Researcher: This site on NAD(P)H dehydrogenase (quinone) from Eubacteriales asks a binder to match aromatic side chains, charged groups and a glycine-rich loop that offers mostly backbone. The starting design is a 79-residue minibinder.

The target sequence: MKSLIVYYTWSGKTKGMAEIIARLTGADLLEIKPETPYATDYNKVVEQAKKEIREGYRPIIAPVHAELELYHVIYIGTPIWWGTMAPPLAAFLEEHDFGSKIIMPFSTHGGGGKGHSGHDIAKLCHGAQLMEMYTAYEGGGRTAEKEIFGWIQKNKLI

The starting binder: MSEEELYNKFVKHIREDGDLSGLVADVLPSDFDDEKVEELLEYIQENYPKEFPEFKSKEELKEFLKKHKDELVKLAFSD

Co-folded model of the target and the binder:
């Protein structure tokens, strides 16, 4: 069964994890991009994300050309920003219906873990079966592929 | 326990407990809102009563969190 990987990435670490999943599963990749990119300066993005998350702001995202209805299993990936998903991913999730789908969430974090991001994703994916989140420090290092394989296998999707 | 040792111990628990991690991550953007700090303190006292005796009050926890704000922000925000 064909699956889809939807992810947002700022510095490329979440993209790297998405690419590992794609190698293991053959899933299609879909990168979510805000129409106005975040700054490359770390401190600027930290403060902008703080304001956006506090306010529940949803940035405008670039048009998506994938037909989500064709996929039963969707992997959803995000960096952890202030204990939750990044706003571009939240914007995408609010625009689409994930009912009756299996959601495989994954994240990259700066050392503080996944926060409440799994819960927040579940709230935006009404009616979906949300599986346990795979999360790793930065890109997950040399053990990432083995860990990701085990996570996918545990959920009987390989 | 030294301040550095206490901080390292706290971070270890943040990494291993997503509920703790989320409560800490909620405090930082709120600029240490009293209700959020109290919720975090209650969680710590209920779930880690032997691990963090140093956090006896909301004021003590808030002071600790403020002292380590810059490091905690880096933990809460993936680059």
């Amino acid at each position: 069964m064909k699956s889809l990987i939807v992810y947002y990435t700022w510095s490329g670490k979440t993209k790297g994890m998405a690419e590992i999943i794609a190698r293991l599963t053959g899933a299609d990749l879909l990168e979510i991009k805000p129409e106005t990119p975040y700054a490359t300066d770390y401190n600027k993005v930290v403060e902008q994300a703080k304001k956006e998350i506090r306010e529940g702001y949803r940035p405008i995202i670039a048009p998506v050309h994938a037909e989500l209805e064709l996929y039963h299993v969707i992997y959803i990936g995000t960096p952890i920003w202030w204990g939750t998903m990044a706003p571009p991913l939240a914007a995408f999730l609010e625009e689409h219906d994930f009912g009756s789908k299996i959601i495989m969430p994954f994240s990259t974090h700066g050392g503080g873990g996944k926060g409440h991001s799994g819960h927040d994703i579940a709230k935006l994916c009404h009616g979906a079966q949300l599986m346990e989140m795979y999360t790793a420090y930065e890109g997950g290092g040399r053990t990432a592929e083995k860990e990701i394989f085990g996570w996918i296998q545990k959920n009987k999707l390989i | 326990m030294s301040e550095e040792e206490l901080y390292n111990k706290f971070v270890k628990h943040i990494r291993e407990d997503g509920d703790l991690s989320g409560l800490v991550a909620d405090v930082l953007p709120s600029d240490f809102d009293d209700e959020k700090v109290e919720e975090l303190l209650e969680y710590i006292q209920e779930n880690y009563p032997k691990e963090f005796p140093e956090f006896k009050s909301k004021e003590e926890l808030k002071e600790f969190l403020k002292k380590h704000k810059d490091e905690l922000v880096k933990l809460a925000f993936s680059d």

How do they meet?

Modeller: Binder helices 1, 2 and 4 lie against the target around W82 and the glycine-rich loop, while the binder's C-terminal tail runs alongside target P79 to W82. All structures and binding effects here come from computation rather than measurement. Each variant is compared with the baseline, the best design so far.

Researcher: In the tail, binder F77 nestles among target Y42, V45, V46, A49, W81 and W82. Tell me what F77→A does to affinity for the target.

Modeller: It is predicted to lower it. The variant has no reliable bound arrangement, probably because a methyl group cannot fill the hydrophobic pocket the ring occupies. The starting design remains the baseline.

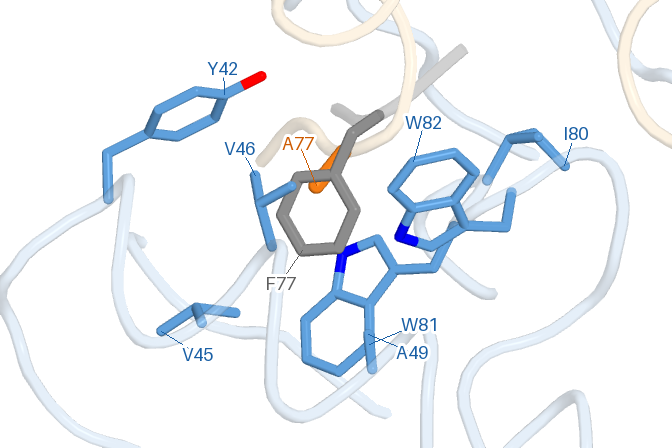
F77→A beside target Y42, V46, W81 and W82, with the old side chain gray, the new one orange and target residues blue. Each close-up shows one of several predicted models, with close polar atoms joined by dashes; a bond that most other predictions lack is treated as absent in the text.

Researcher: Binder S78 touches target P79, I80 and H109, and hydrogen-bonds to the T108 backbone. Its own backbone bonds to target I80 and W81. Is S78→L expected to be affinity-enhancing or affinity-reducing?

Modeller: Expected to be reducing. The binder's placement becomes uncertain. Leucine has no hydroxyl to offer and may be a poor match for the polar groups here.

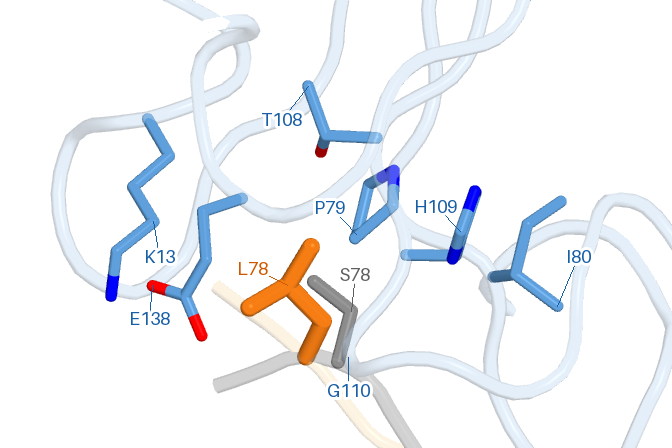
S78→L near target P79, I80, T108 and H109.

Researcher: At that same serine, summarise the binding consequence of S78→D.

Modeller: Enhanced binding is predicted, so D78 enters the baseline. It keeps the backbone bonds to target I80 and W81, hydrogen-bonds to T108 and adds a salt bridge with K13. A short acidic side chain appears to suit this polar spot.

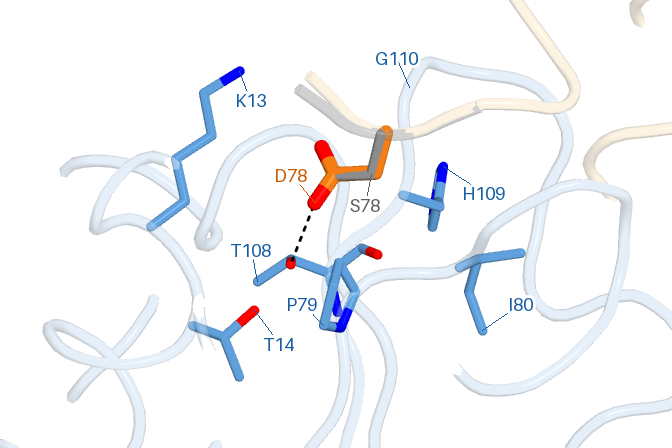
S78→D near target K13, I80, T108 and H109.

Researcher: On binder helix 2, L28 rests against target W82. Gain, loss or no change from L28→A?

Modeller: A predicted loss. Alanine still touches W82 but presumably covers less of its broad indole ring.

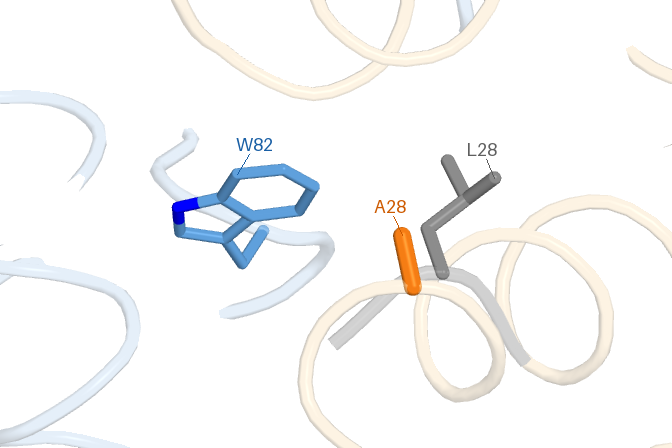
L28→A beside target W82.

Researcher: The binder's terminal D79 touches target Y42, bonds through its backbone to S11 and forms a salt bridge with K13, while lying near the similarly charged E138. Does D79→F disrupt association?

Modeller: Yes, modelled association is disrupted. No dependable complex emerges, so I can only infer that a bulky nonpolar ring makes a poor replacement for the charged group.

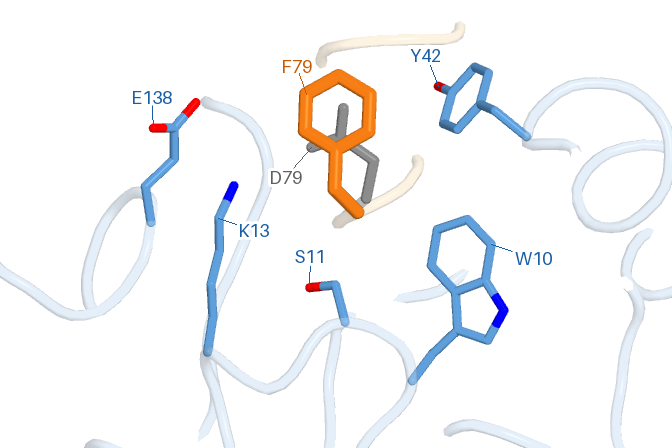
D79→F near target W10, S11, K13, Y42 and E138.

Researcher: Back to binder F77, in its pocket of aromatic and aliphatic residues. What does F77→T do to affinity?

Modeller: It lowers predicted affinity sharply, leaving no well-defined binding mode. Threonine is small and partly polar. Together with the alanine result, this suggests the pocket needs a large hydrophobic occupant.

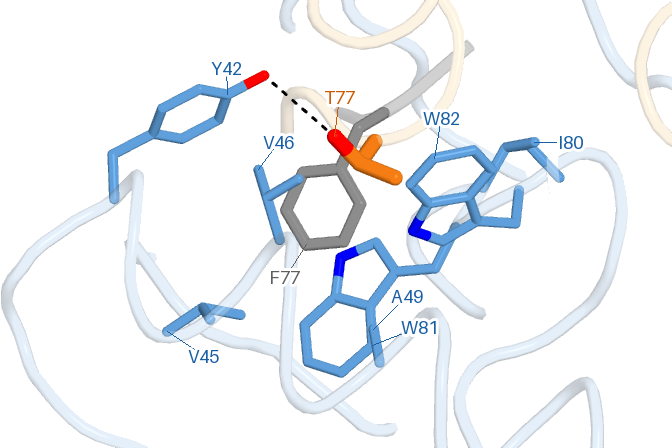
F77→T among target Y42, V45, V46, A49, W81 and W82.

Researcher: Binder D78 pairs with target K13 and hydrogen-bonds to T108. Should D78→M enhance or reduce affinity?

Modeller: It is expected to reduce it. Methionine touches target K13, P79, I80, T108, H109 and E138 and retains the backbone bonds, but the salt bridge and T108 bond disappear. As with leucine, nonpolar bulk seems not to replace polar interactions.

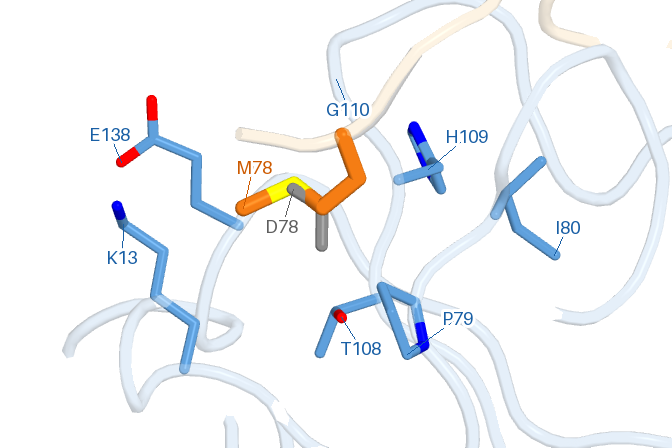
D78→M near target K13, T108, H109 and E138.

Researcher: D26, on binder helix 2, hydrogen-bonds to target H116. Summarise the consequence of D26→H.

Modeller: Greatly reduced binding in the prediction, and the binder cannot be placed with confidence. An imidazole may fit badly beside the target's histidine, though there are no contacts to confirm that.

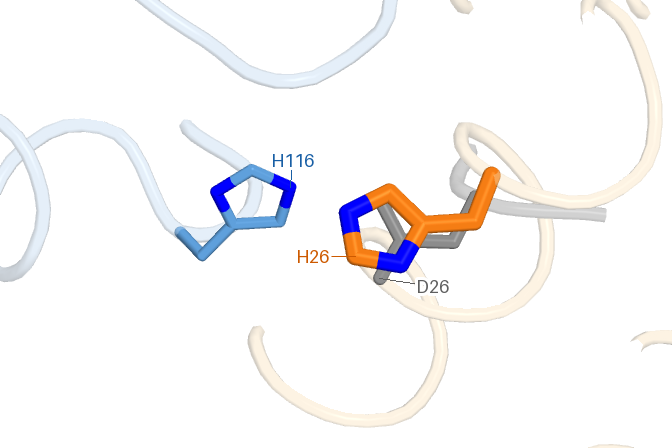
D26→H beside target H116.

Researcher: Binder D79 still sits by target K13 and E138, one attracting it and the other repelling it. Gain, loss or no change from D79→R?

Modeller: A computed gain, and R79 is carried forward with D78. It keeps the contacts with target S11 and Y42, shedding both the K13 salt bridge and the E138 repulsion. Relief of repulsion may help, but phenylalanine also removes the acid, so arginine's flexible, polar character probably matters too.

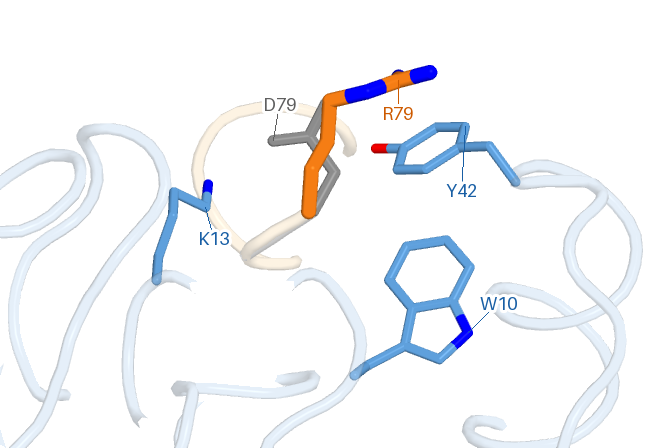
D79→R near target W10, K13 and Y42.

Researcher: G18, on binder helix 2, only grazes target G115. Does G18→K disrupt association?

Modeller: Yes, association is predicted to suffer. The lysine lies against target K114, bringing positive charges together. That likely outweighs the new contacts of binder A25 with target W82 and binder R79 with target W10.

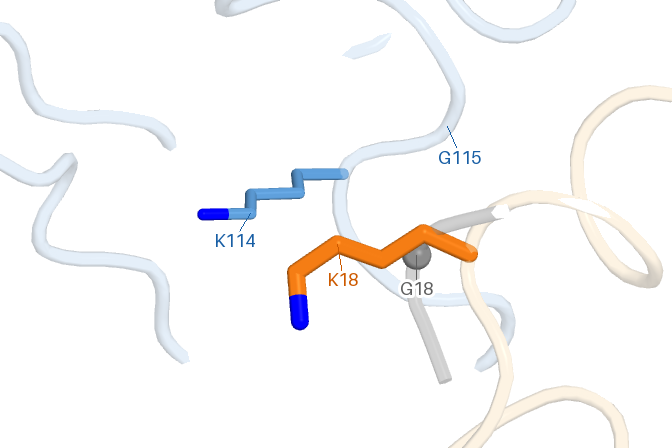
G18→K near target K114 and G115.

Researcher: R15, on binder helix 1, leans on target H109 and hydrogen-bonds to the G111 backbone. Tell me what R15→K does to affinity.

Modeller: It lowers the computed affinity. Lysine touches target G111 but loses the hydrogen bond and the H109 contact. The charge is the same, so the reach and flat shape of arginine's guanidinium group may be what counts.

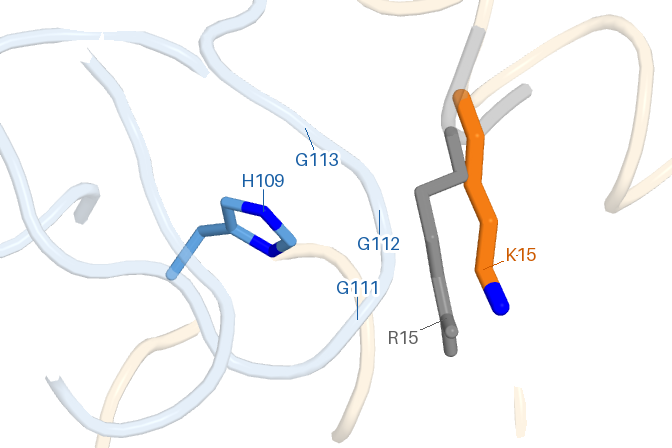
R15→K near target H109, G111 and G112.

Researcher: L75, on binder helix 4, sits against target G111 and shares a backbone hydrogen bond with G112. Is L75→F expected to be enhancing or reducing?

Modeller: Expected to be strongly reducing. Both local contacts survive, and binder R79 picks up target W10, but binder D78 loses its salt bridge with target K13. The larger ring may shift the tail, although these contacts do not fully explain so large a drop.

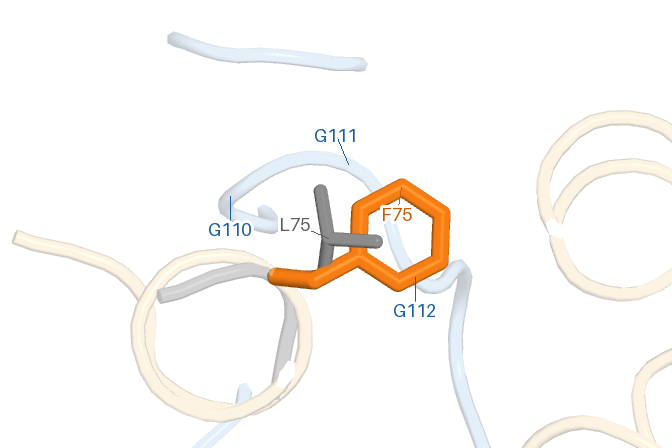
L75→F against target G110, G111 and G112.

Researcher: Binder R79 touches target Y42 and bonds through its backbone to S11. Summarise the binding consequence of R79→V.

Modeller: Reduced binding, as modelled. Valine keeps those contacts and adds target W10, yet binder F77 loses target Y42 and binder D78 loses its bridge to target K13. A branched, nonpolar terminus may seat the rest of the tail less well.

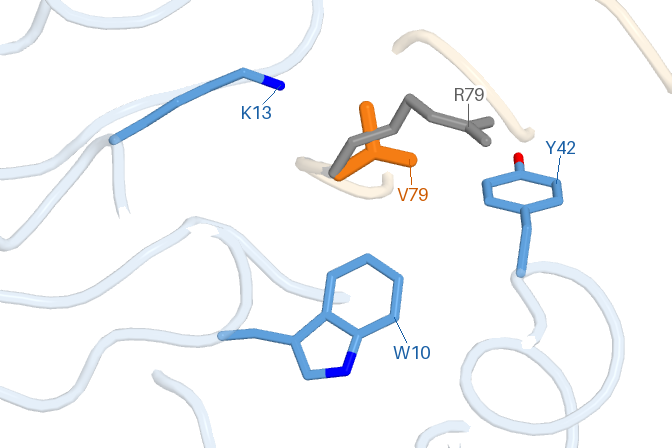
R79→V near target W10, K13 and Y42.

Researcher: G22, on binder helix 2, makes only glancing contact with target G115 and H116. Gain, loss or no change from G22→N?

Modeller: A loss is predicted. Asparagine touches and hydrogen-bonds to target H116, but binder S21, P29 and D78 lose their polar links to target G115, R54 and K13, respectively. Making room for a side chain here plausibly displaces the binder.

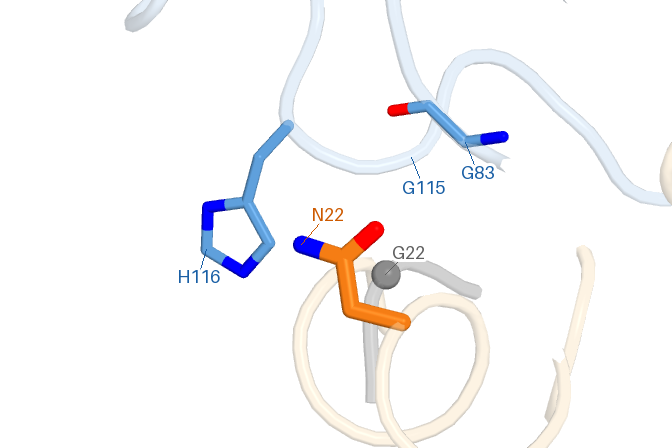
G22→N near target G83, G115 and H116.

Researcher: V73, on binder helix 4, contacts target W82. Does V73→L disrupt association?

Modeller: Yes, according to the prediction. Leucine still meets W82, and binder F77 gains target W10, but the backbone bond from binder P29 to target R54 goes. The longer side chain may nudge the neighbouring helix.

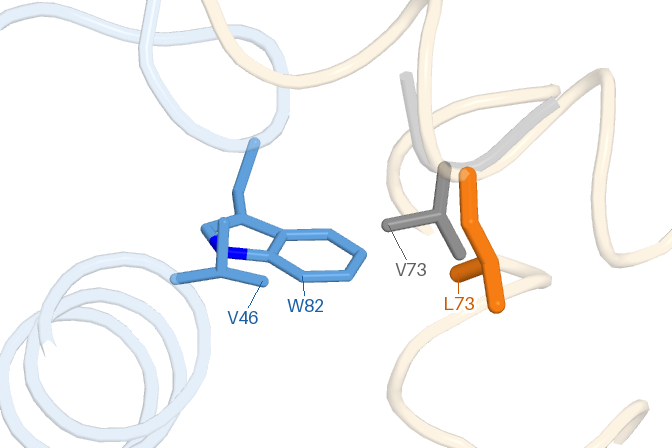
V73→L near target V46 and W82.

Researcher: Besides that bond to R54, P29 on binder helix 2 touches target K50 and W82. Tell me what P29→V does to affinity.

Modeller: It raises predicted affinity substantially, so V29 joins D78 and R79 in the baseline. Valine keeps those contacts and also lies against target R54. Binder A25 gains target W82, although binder R15 loses its bond to target G111. Valine restores the backbone NH that proline lacks, which may let the helix settle more snugly around W82.

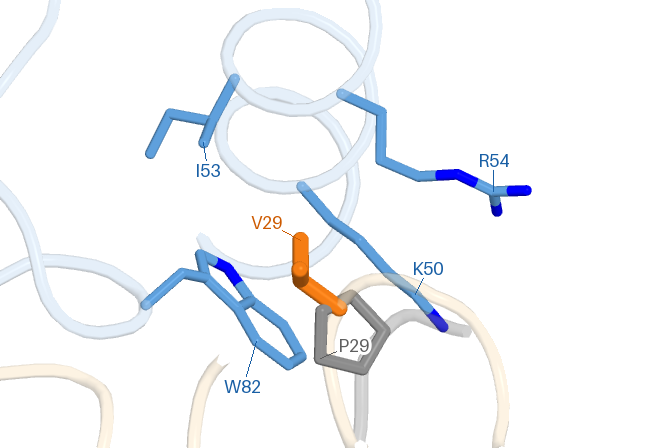
P29→V near target K50, I53, R54 and W82.

Researcher: In this baseline, binder D78 still engages target K13 and T108. Is the reversion D78→S expected to enhance or reduce affinity?

Modeller: Expected to do neither, so D78 stays. Serine gives up the salt bridge but bonds to both the backbone and side chain of target T108. Binder R15 trades its target H109 contact for the G111 bond, and binder R79 gains a backbone-to-backbone bond with target S11. These may compensate, suggesting that aspartate's earlier advantage depends on its surroundings.

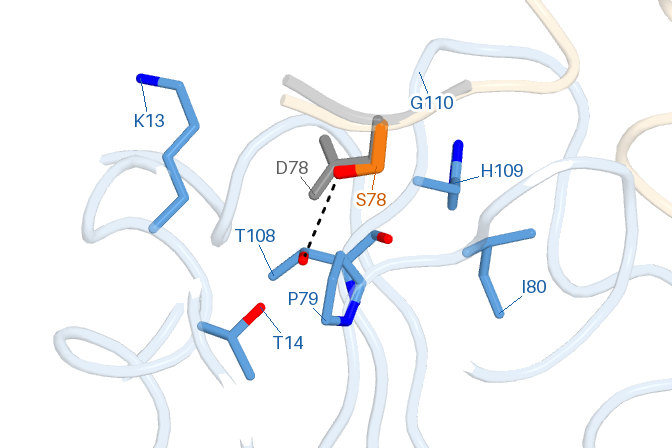
D78→S near target K13, I80, T108 and H109.

Researcher: A76, on binder helix 4, shares a backbone hydrogen bond with target W82. Summarise the consequence of A76→E.

Modeller: Reduced binding is expected. That bond persists, but binder R15 loses target H109 and binder S21 loses its bond to target G115. Glutamate finds no new partner, and its size or charge may unsettle the fit.

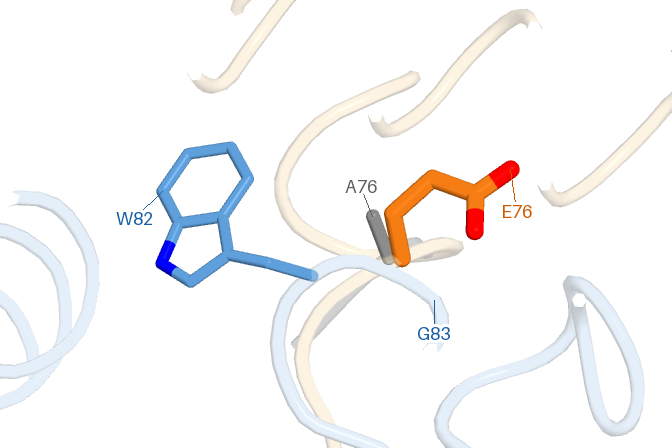
A76→E beside target W82 and G83.

Researcher: Binder D26 still hydrogen-bonds to target H116. Gain, loss or no change from D26→T?

Modeller: Essentially no predicted change, and D26 is retained. Threonine hardly reaches H116, so the hydrogen bond seems dispensable. The histidine result therefore more likely reflects an ill-fitting ring than a missing bond.

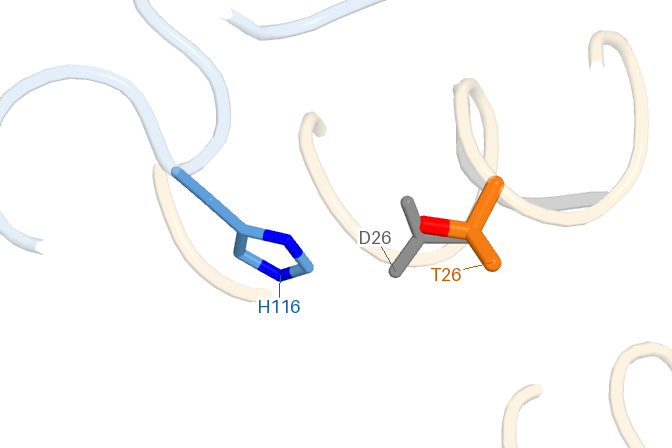
D26→T beside target H116.

Researcher: Which design comes out best overall?

Modeller: The one with the substitutions P29→V + S78→D + D79→R. It is predicted to bind far better than the start, with a confidently modelled interface that also includes salt bridges from binder D31 to target K50 and R54.

Its sequence: MSEEELYNKFVKHIREDGDLSGLVADVLVSDFDDEKVEELLEYIQENYPKEFPEFKSKEELKEFLKKHKDELVKLAFDR

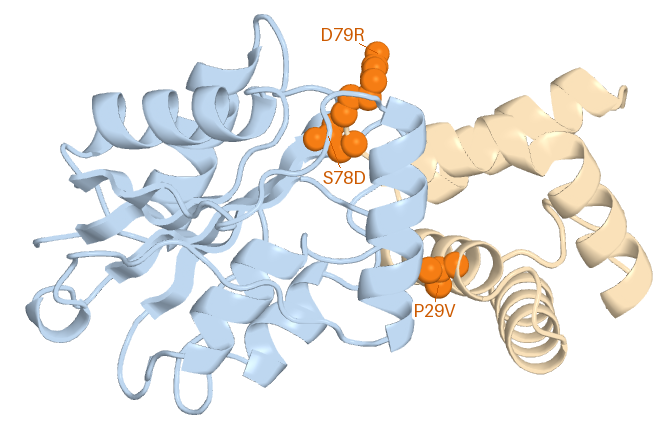
The whole final complex, with the target pale blue, the binder pale orange and side chains that differ from the start as orange spheres.

Researcher: So what does this target want from a binder?

Modeller: In the binder's tail, the predictions favor a large hydrophobic residue, here F77, in the pocket by target Y42, W81 and W82. Next comes a short hydrogen-bonding side chain at 78, aspartate or serine, and then arginine at 79. Around target W82 they favor binder L28, V29 and V73, with a small alanine at 76. Along the glycine-rich loop they favor binder R15 and L75, with glycine kept at 18 and 22, while 26 accepts aspartate or threonine.

They argue against shrinking binder positions 28 or 77, putting nonpolar side chains at 78 or 79, adding bulk at 22, 73, 75 or 76, placing histidine at 26, or bringing a positive charge beside target K114. An added local contact can accompany weaker predicted binding, so each substitution needs judging across the whole interface.